# Editing a minibinder against a RelE/ParE family toxin

The target is a RelE/ParE family toxin from a type II toxin-antitoxin system of Bacillota, and the sequence shown may be one domain of it. The binder is a helical minibinder of 90 residues.

Target sequence: MIYTVRFSADFAKQMKKLDPYQAKLIVAWIDKHLVNQDPRSTGKALTANYRGSWRYRVGDYRILAEIIDDELILHLLMVTHRSQAYR

Starting binder: MTQAQILQLFRTRTRAQTTPEGGARATLEALEIAKGLSVRQQVELVRDMINSVEVLFGFQPEARRRIGRAILRILRRELRRLERAYRAQQ

Predicted starting complex, target first:
């Protein structure tokens, strides 16, 4: 099944704060790995069990997401530099 | 069509456009399809469309950013109209 990628308002604001070149690379990564793809084919579950909260690594940045299987939505919630995220 | 399906259609069609006028047309077509949703759902959808355009067009070359700006003008105007309509139903 195809998941629809949604971007939160916070995610959009955080992207605007990034260096424009880094933001462009992150968008290219999202297009390649998340659009029309299984959202769990890359990244890791944020907790040992629930599989709805997901994290992706894109270079020095981390994307926090929520996967909503009932609606086929991948909701990208935050993008932060790894120095500001827990490992 | 669901909100998610309309969002996906909107994204696919607007990203295929090469002119601001084409982007505007694709946006208006998606908004017409969205009229089948409740006003509340339309507010949510248009907000999602705005976020999507800001992310996917905002870090591109100027030609692409122009298309994004044309789309955003339409979406922001529509959001204001829908928010007024939603409040009027309360």
């Amino acid at each position: 099944m195809i998941y629809t990628v949604r971007f939160s308002a916070d995610f959009a604001k955080q992207m605007k704060k990034l260096d424009p070149y880094q933001a462009k690379l992150i968008v290219a990564w999202i297009d390649k790995h998340l659009v029309n793809q299984d959202p769990r084919s890359t990244g890791k579950a944020l907790t040992a069990n629930y599989r709805g909260s997901w994290r992706y690594r894109v270079g020095d940045y981390r994307i926090l997401a929520e996967i909503i299987d009932d609606e086929l939505i991948l909701h990208l919630l935050m993008v932060t530099h790894r120095s500001q995220a827990y490992r | 069509m669901t909100q998610a399906q309309i969002l996906q259609l909107f994204r696919t069609r607007t990203r295929a456009q090469t002119t601001p006028e084409g982007g505007a047309r694709a946006t208006l077509e998606a908004l017409e399809i969205a009229k089948g949703l409740s006003v509340r759902q339309q507010v949510e959808l248009v907000r999602d469309m705005i976020n999507s355009v800001e992310v996917l067009f905002g870090f591109q070359p100027e030609a692409r950013r122009r298309i994004g700006r044309a789309i955003l003008r339409i979406l922001r105007r529509e959001l204001r109209r829908l928010e007024r309509a939603y409040r009027a139903q309360q």

The site combines a strand near the target's N-terminus with a neighbouring helical surface. From binder helix 1, Ala4 and Leu7 rest on target Thr4, Arg11 hydrogen-bonds to the backbone of target Val5, and Arg15 forms a salt bridge with target Asp31.

Binder helix 3 gathers Asn51, Ser52, Val55 and Leu56 around target Phe7, while its Asp48 and Glu54 pair with target Arg6 and Lys16, respectively. In the following loop, binder Phe59 lies against the target's helices.

All structures and effects here are computed predictions, unconfirmed by experiment. Each round edits the running best, initially the starting binder, and is judged against it.

## Round 1: F59H

F59H, in the loop after binder helix 3, has a strongly negative predicted effect. The original phenylalanine lies against target Met15, Lys16, Ala23 and Lys24. Lysines can contribute to a hydrophobic patch like this because their charges sit at the ends of long carbon chains.

Histidine gains a hydrogen bond to the Met15 backbone, but its packing shifts to target Pro20 and Ala23, and binder Glu54 stops leaning on Lys16. The new bond probably cannot repay the lost nonpolar contact. The starting binder remains the running best.

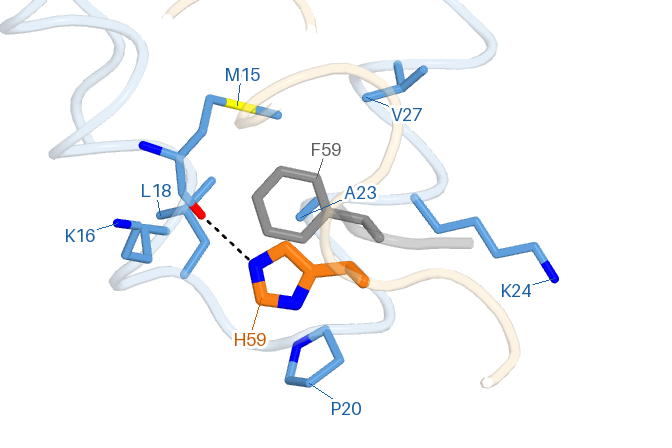
F59H beside target Met15, Lys16, Pro20, Ala23 and Lys24, with the old side chain gray, the new one orange and target residues blue. Throughout, dashed lines are the polar contacts of just the one model drawn; the text goes by what most predictions agree on, which may be fewer bonds.

## Round 2: E54K

For E54K, in binder helix 3, the predicted effect is negative by a wide margin. Glu54 lies along target Lys16 and forms a salt bridge with it. The variant cannot be placed reliably on the target, so its contacts are unknown. A likely cause is that the edit replaces an attraction with two neighbouring positive charges. Glu54 stays.

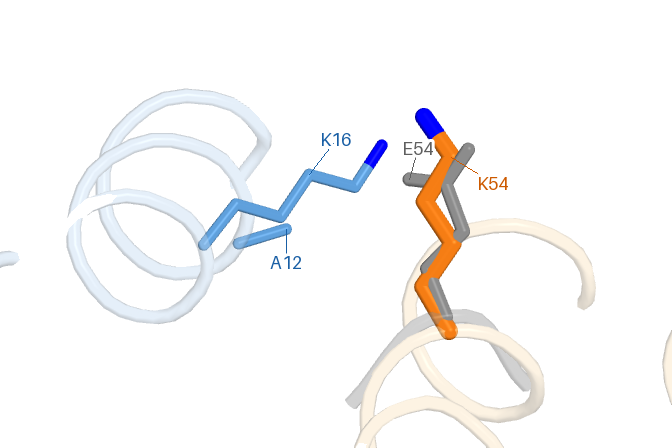
E54K, laid onto the earlier design's pose, with target Ala12 and Lys16.

## Round 3: S52F

S52F, also in binder helix 3, produces a large negative predicted effect. The small serine sits against target Phe7, whereas the variant has no dependable bound arrangement. Aromatic rings often pair well, but only when there is room, and this position may be too confined for one. The edit is dropped.

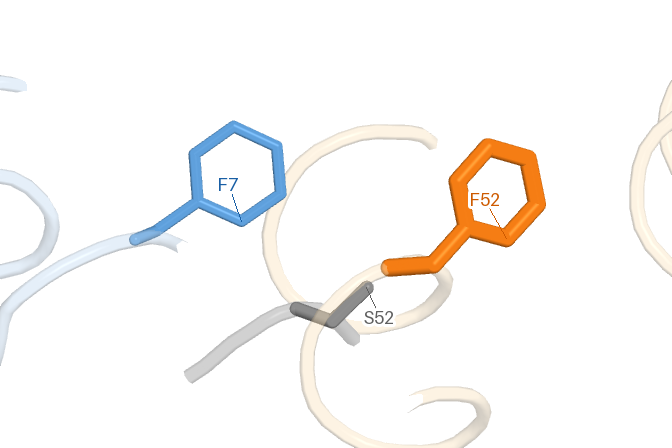
S52F next to target Phe7.

## Round 4: R15K

The predicted effect of R15K, in binder helix 1, is sharply negative. Arg15 makes a salt bridge with target Asp31, and with lysine the binder's placement becomes uncertain. Both side chains are positive, so charge alone seems insufficient. Arginine reaches farther, and its flat guanidinium group can offer paired hydrogen bonds to a carboxylate, either of which may matter here. Arg15 is retained.

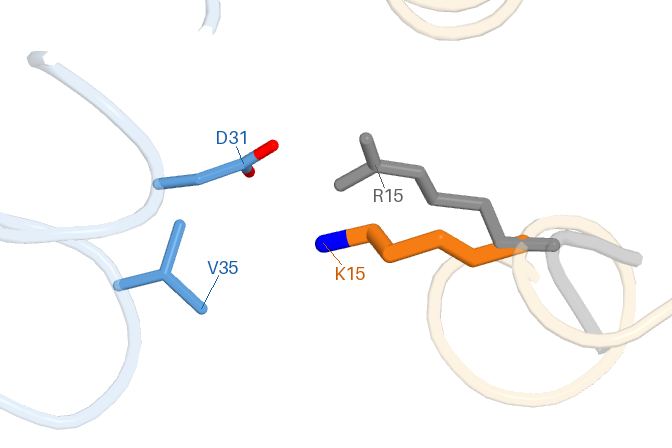
R15K, overlaid on the earlier design's pose, near target Asp31 and Val35.

## Round 5: N51A

With N51A, in binder helix 3, the predicted effect is positive. Asparagine touches target Phe7 and hydrogen-bonds to its backbone; alanine keeps the packing and gives up the bond.

A polar group must shed water to enter an interface, so its hydrogen bond is not always a net gain. Alanine may avoid that cost, and it also favors a helix more than asparagine does. N51A joins the running best.

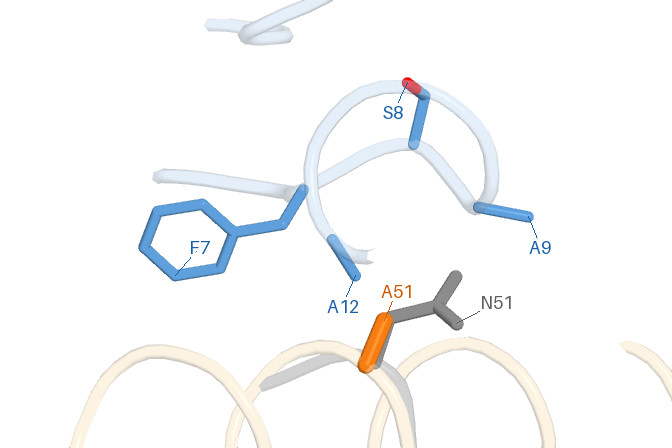
N51A with target Phe7, Ser8, Ala9 and Ala12.

## Round 6: L56F and R64Q

L56F in binder helix 3 and R64Q in helix 4 together have a positive predicted effect. Leu56 contacts target Phe7, and phenylalanine keeps that contact while extending to target Val27. Binder position 64 has no persistent contact with the target before or after.

Broader hydrophobic coverage is a plausible explanation, but neither edit is tested alone, so the credit belongs to the pair. Both are carried forward alongside N51A.

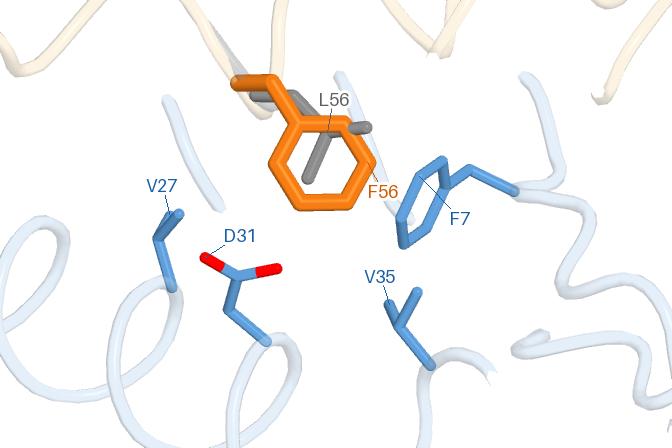
L56F among target Phe7, Val27, Asp31 and Val35.

## Round 7: R15Y and D48W

Combining R15Y in binder helix 1 with D48W in helix 3 gives a strongly negative predicted effect. The original residues form salt bridges with target Asp31 and Arg6, respectively. Both become bulky, uncharged aromatics, and no trustworthy model of the complex emerges. Lost charge pairing or crowding could be responsible, and this round cannot divide the blame. Neither edit is kept.

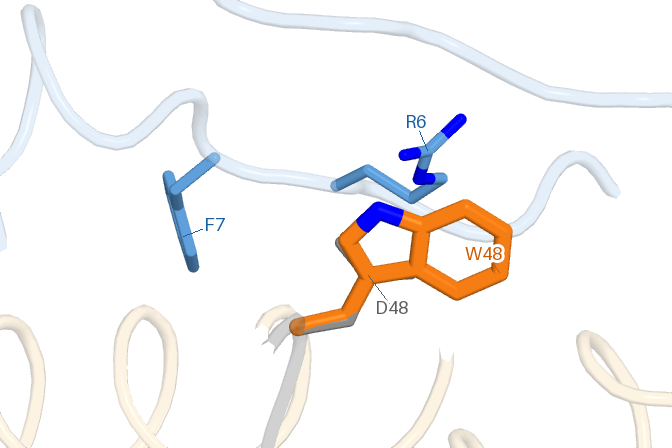
D48W, placed on the earlier design's pose, with target Arg6 and Phe7.

## Round 8: S52T

S52T, in binder helix 3, is about neutral in its predicted effect. In the running best, Ser52 only grazes target Phe7, and threonine does the same. Elsewhere, binder Gln8 gains hydrogen bonds to target Thr4 and Asn36, while binder Arg11 loses its bond to the target Val5 backbone.

Position 52 apparently accommodates an extra methyl group, though not the ring of round 3. With no clear gain, serine stays.

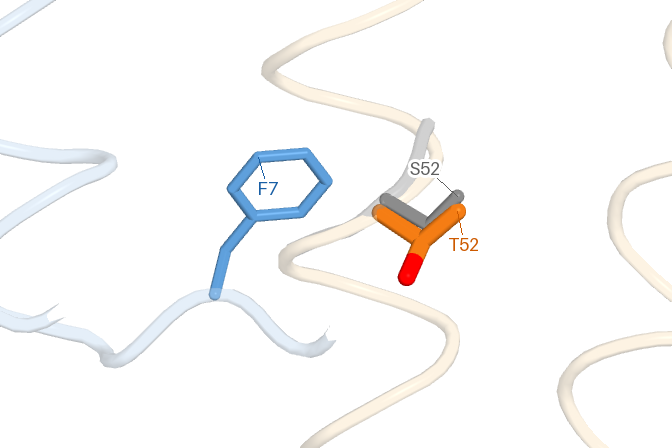
S52T beside target Phe7.

## Round 9: R15I and D48N

When R15I and D48N are made together, the predicted effect is heavily negative. Binder Ile15 has no lasting target contact, and binder Asn48 still rests on target Arg6 but cannot form a salt bridge.

Binder Arg11 leaves the target Val5 backbone to pair with target Asp31 and touch Val35, and binder Ala4 loses contact with target Thr4. The substitute salt bridge does not appear to make up for these losses, although the cost of each edit is unresolved. Both are discarded.

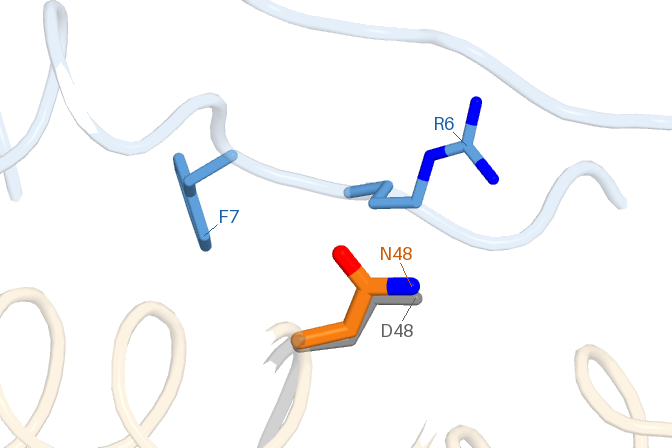
D48N near target Arg6 and Phe7.

## Round 10: F59L

A large negative predicted effect follows from F59L in the binder loop. Phe59 in the running best spans target Met15, Lys16, Ala23, Lys24 and Val27. Leucine retains only Ala23, and binder Glu54 again loses its packing against Lys16.

Histidine offers a ring and leucine offers hydrophobicity, yet neither replaces phenylalanine. The patch seems to need a side chain that is both broad and nonpolar, and Phe59 remains.

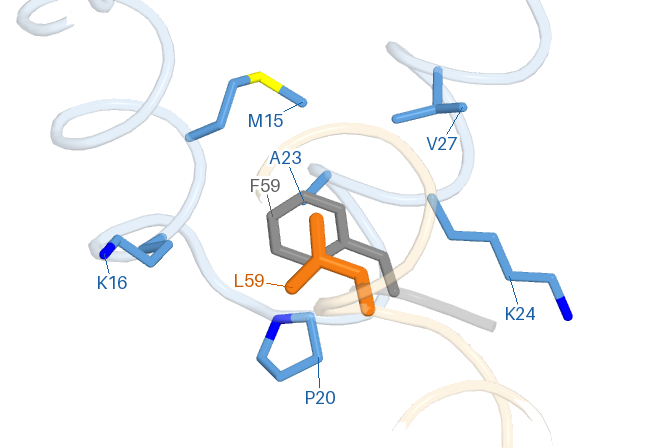
F59L with target Met15, Lys16, Ala23, Lys24 and Val27.

## Round 11: R15Y

On its own, R15Y has a strongly negative predicted effect. Where binder Arg15 forms a salt bridge with target Asp31, tyrosine merely brushes it, and a neutral hydroxyl is probably a poor substitute for the charged group. This edit could account for the result of round 7, which leaves the effect of D48W unknown. The running best is unchanged.

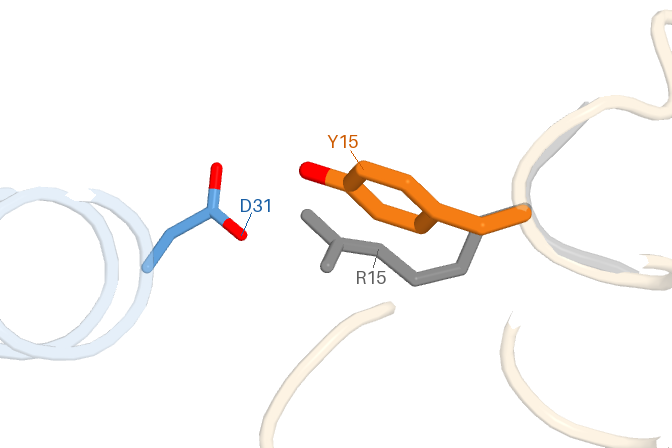
R15Y beside target Asp31.

## Round 12: L7Y and F59G

L7Y in binder helix 1 comes with F59G in the loop, and their predicted effect is steeply negative. Leu7 lightly touches target Thr4, Val5 and Arg6; tyrosine settles against Thr4 and hydrogen-bonds to the Val5 backbone, while binder Ala4 loses its Thr4 contact. Glycine, lacking a side chain, only skims target Pro20, Ala23 and Lys24.

Given rounds 1 and 10, removing the Phe59 ring is the likelier cause, but L7Y cannot be judged separately. Neither edit goes forward.

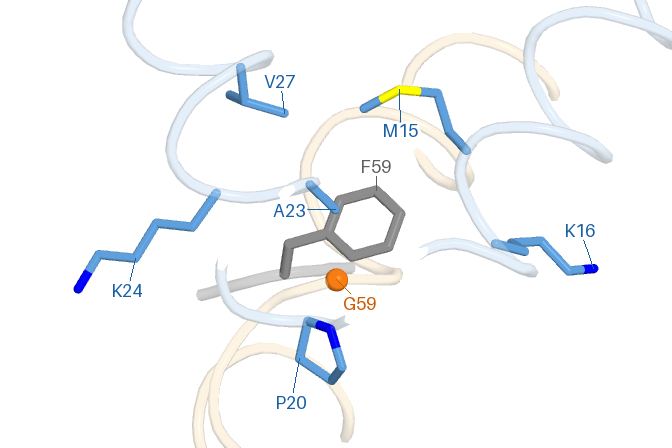
F59G with target Met15, Lys16, Pro20, Ala23, Lys24 and Val27.

## Round 13: R11A

The predicted effect of R11A, in binder helix 1, is positive. The arginine's hydrogen bond to the target Val5 backbone disappears, and alanine makes no consistent target contact.

The gains lie elsewhere. Binder Ala4 exchanges its packing against target Thr4 for a backbone hydrogen bond to that residue and a contact with target Ile73. Binder Leu7 now rests on target Arg6, although binder Phe56 loses target Val27. Removing the long side chain may let helix 1 seat better along the strand. R11A enters the running best.

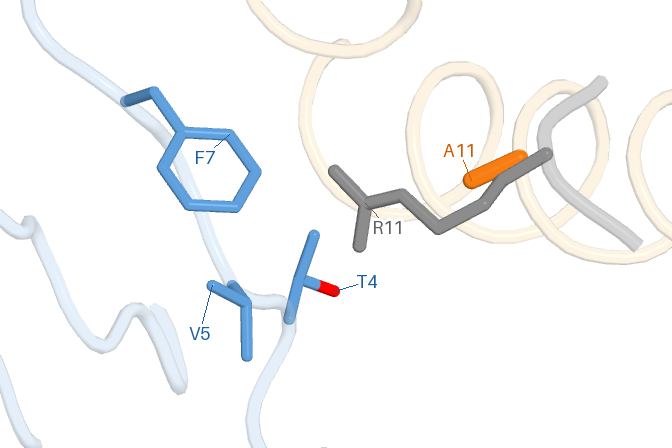
R11A near target Thr4, Val5 and Phe7.

## Round 14: R15D

R15D reverses a charge in binder helix 1, with a very negative predicted effect. The salt bridge to target Asp31 is lost, and the short aspartate finds no stable partner on the target. Binder Phe56 regains target Val27, without rescuing the design. Like charges may repel here, but the simplest reading of all the variants at position 15 is that none reproduces arginine's pairing with Asp31. Arginine stays.

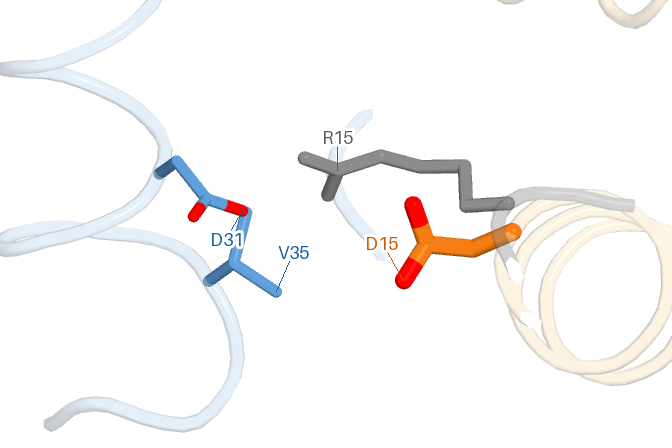
R15D with target Asp31 and Val35.

## Round 15: A4L

For A4L, near the start of binder helix 1, the predicted effect is strongly negative. Leucine keeps alanine's contact with target Ile73 but loses the backbone hydrogen bond to target Thr4. Binder Leu7 and Asp48 also lose their packing against target Arg6, as does binder Gln8 against Thr4. The larger side chain probably wedges the helix away from the strand, and the edit is set aside.

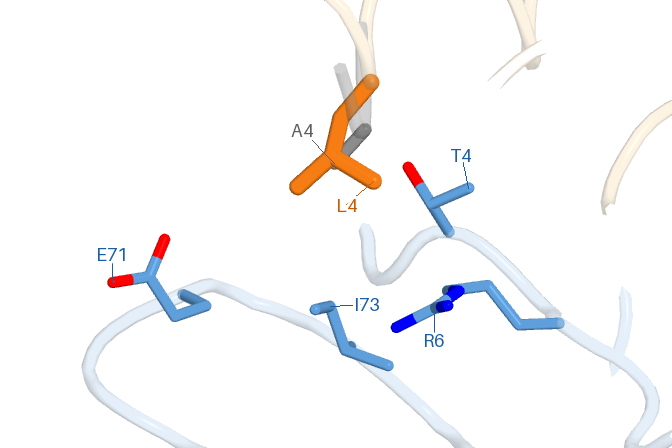
A4L among target Thr4, Arg6, Glu71 and Ile73.

## Round 16: A51T

A51T, in binder helix 3, has an essentially neutral predicted effect. Threonine keeps alanine's contact with target Phe7, adds one with target Ala12, and restores a hydrogen bond to the Phe7 backbone. As in round 5, that bond seems to bring little net benefit, perhaps because burying a polar group offsets it. The running best keeps Ala51.

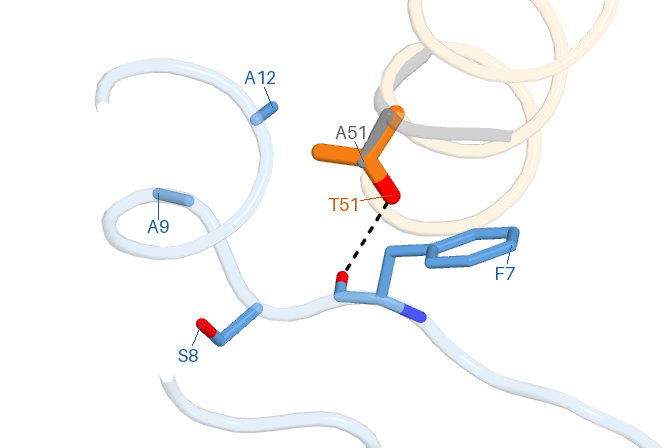
A51T beside target Phe7, Ser8, Ala9 and Ala12.

## Round 17: A51L

With A51L, the predicted effect is close to neutral. Leucine extends the contact from target Phe7 to Ser8 and Ala9, while binder Asp48 loses its packing against target Arg6, so gains and losses may cancel. Since leucine fits, the original asparagine's drawback is more likely its polarity or weak helix preference than its size. Alanine is retained.

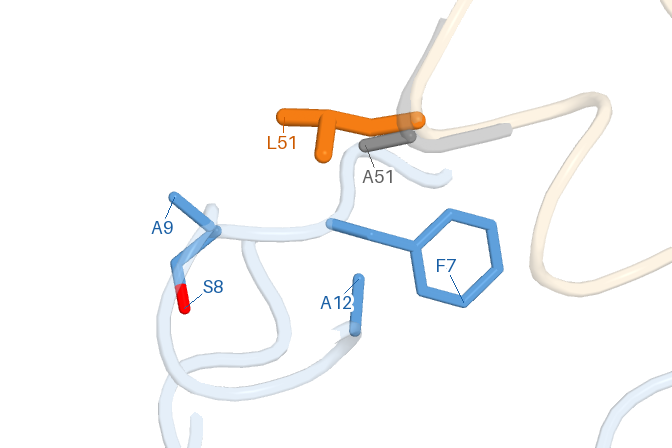
A51L near target Phe7, Ser8, Ala9 and Ala12.

## Round 18: V55T

V55T, in binder helix 3, carries a large negative predicted effect. Valine nestles against target Phe7, Phe11 and Ala12, whereas threonine holds only Phe7. Binder Ala4 also loses its backbone hydrogen bond to target Thr4.

Threonine has nearly the shape of valine, with a hydroxyl replacing a methyl group. The result therefore suggests that this hydrophobic spot tolerates polarity poorly. Val55 stays.

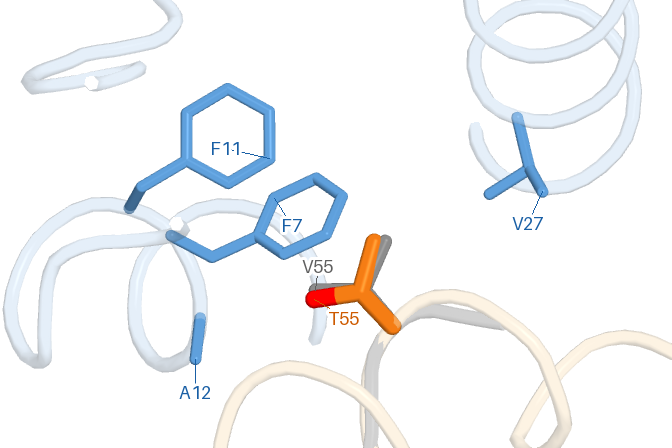
V55T with target Phe7, Phe11, Ala12 and Val27.

## The final design

The overall best is the design from round 13, carrying R11A, N51A, L56F and R64Q. Relative to the starting binder, their combined predicted effect is strongly positive, and the interface is modelled with confidence.

Final binder: MTQAQILQLFATRTRAQTTPEGGARATLEALEIAKGLSVRQQVELVRDMIASVEVFFGFQPEAQRRIGRAILRILRRELRRLERAYRAQQ

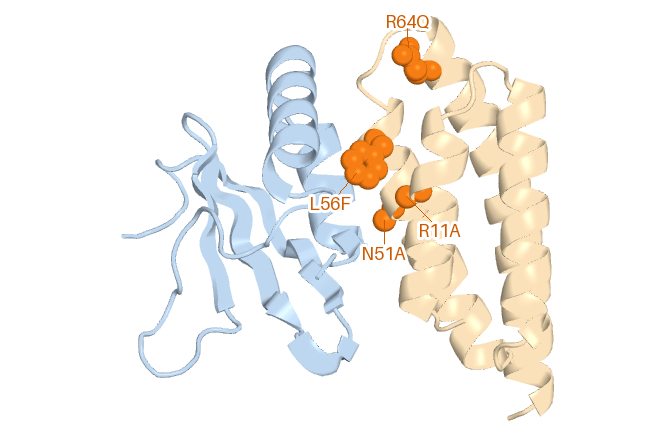
The whole final complex, with the target pale blue, the binder pale orange and side chains that differ from the start as orange spheres.

## What this target wants from a binder

The predictions favor a hydrophobic centre covering target Phe7 and the adjacent helices. Binder Val55 supplies a nonpolar side chain for target Phe7, Phe11 and Ala12, and binder Phe59 spreads a broad ring across target Met15, Lys16, Ala23, Lys24 and Val27. Binder Phe56 ends up against target Phe7 and Val35, though its benefit is seen only together with R64Q.

Around that centre, they favor specific charged partners: arginine at binder position 15 for target Asp31, and glutamate at 54 for target Lys16. Binder Asp48 remains against target Arg6, but it is never edited alone, so its importance is less certain.

Along the target's strand, alanine is preferred at binder positions 4 and 11, plausibly letting binder Leu7 and Gln8 lie close to target Thr4. Binder position 51 accepts alanine, threonine or leucine about equally, and position 52 accepts serine or threonine.

The predictions argue against bulk at binder positions 4 and 52, polarity at 55, a smaller or more polar residue at 59, a positive charge at 54, and replacing Arg15, even with lysine. They also discourage giving up hydrophobic packing or these charge pairs for the sake of an extra hydrogen bond.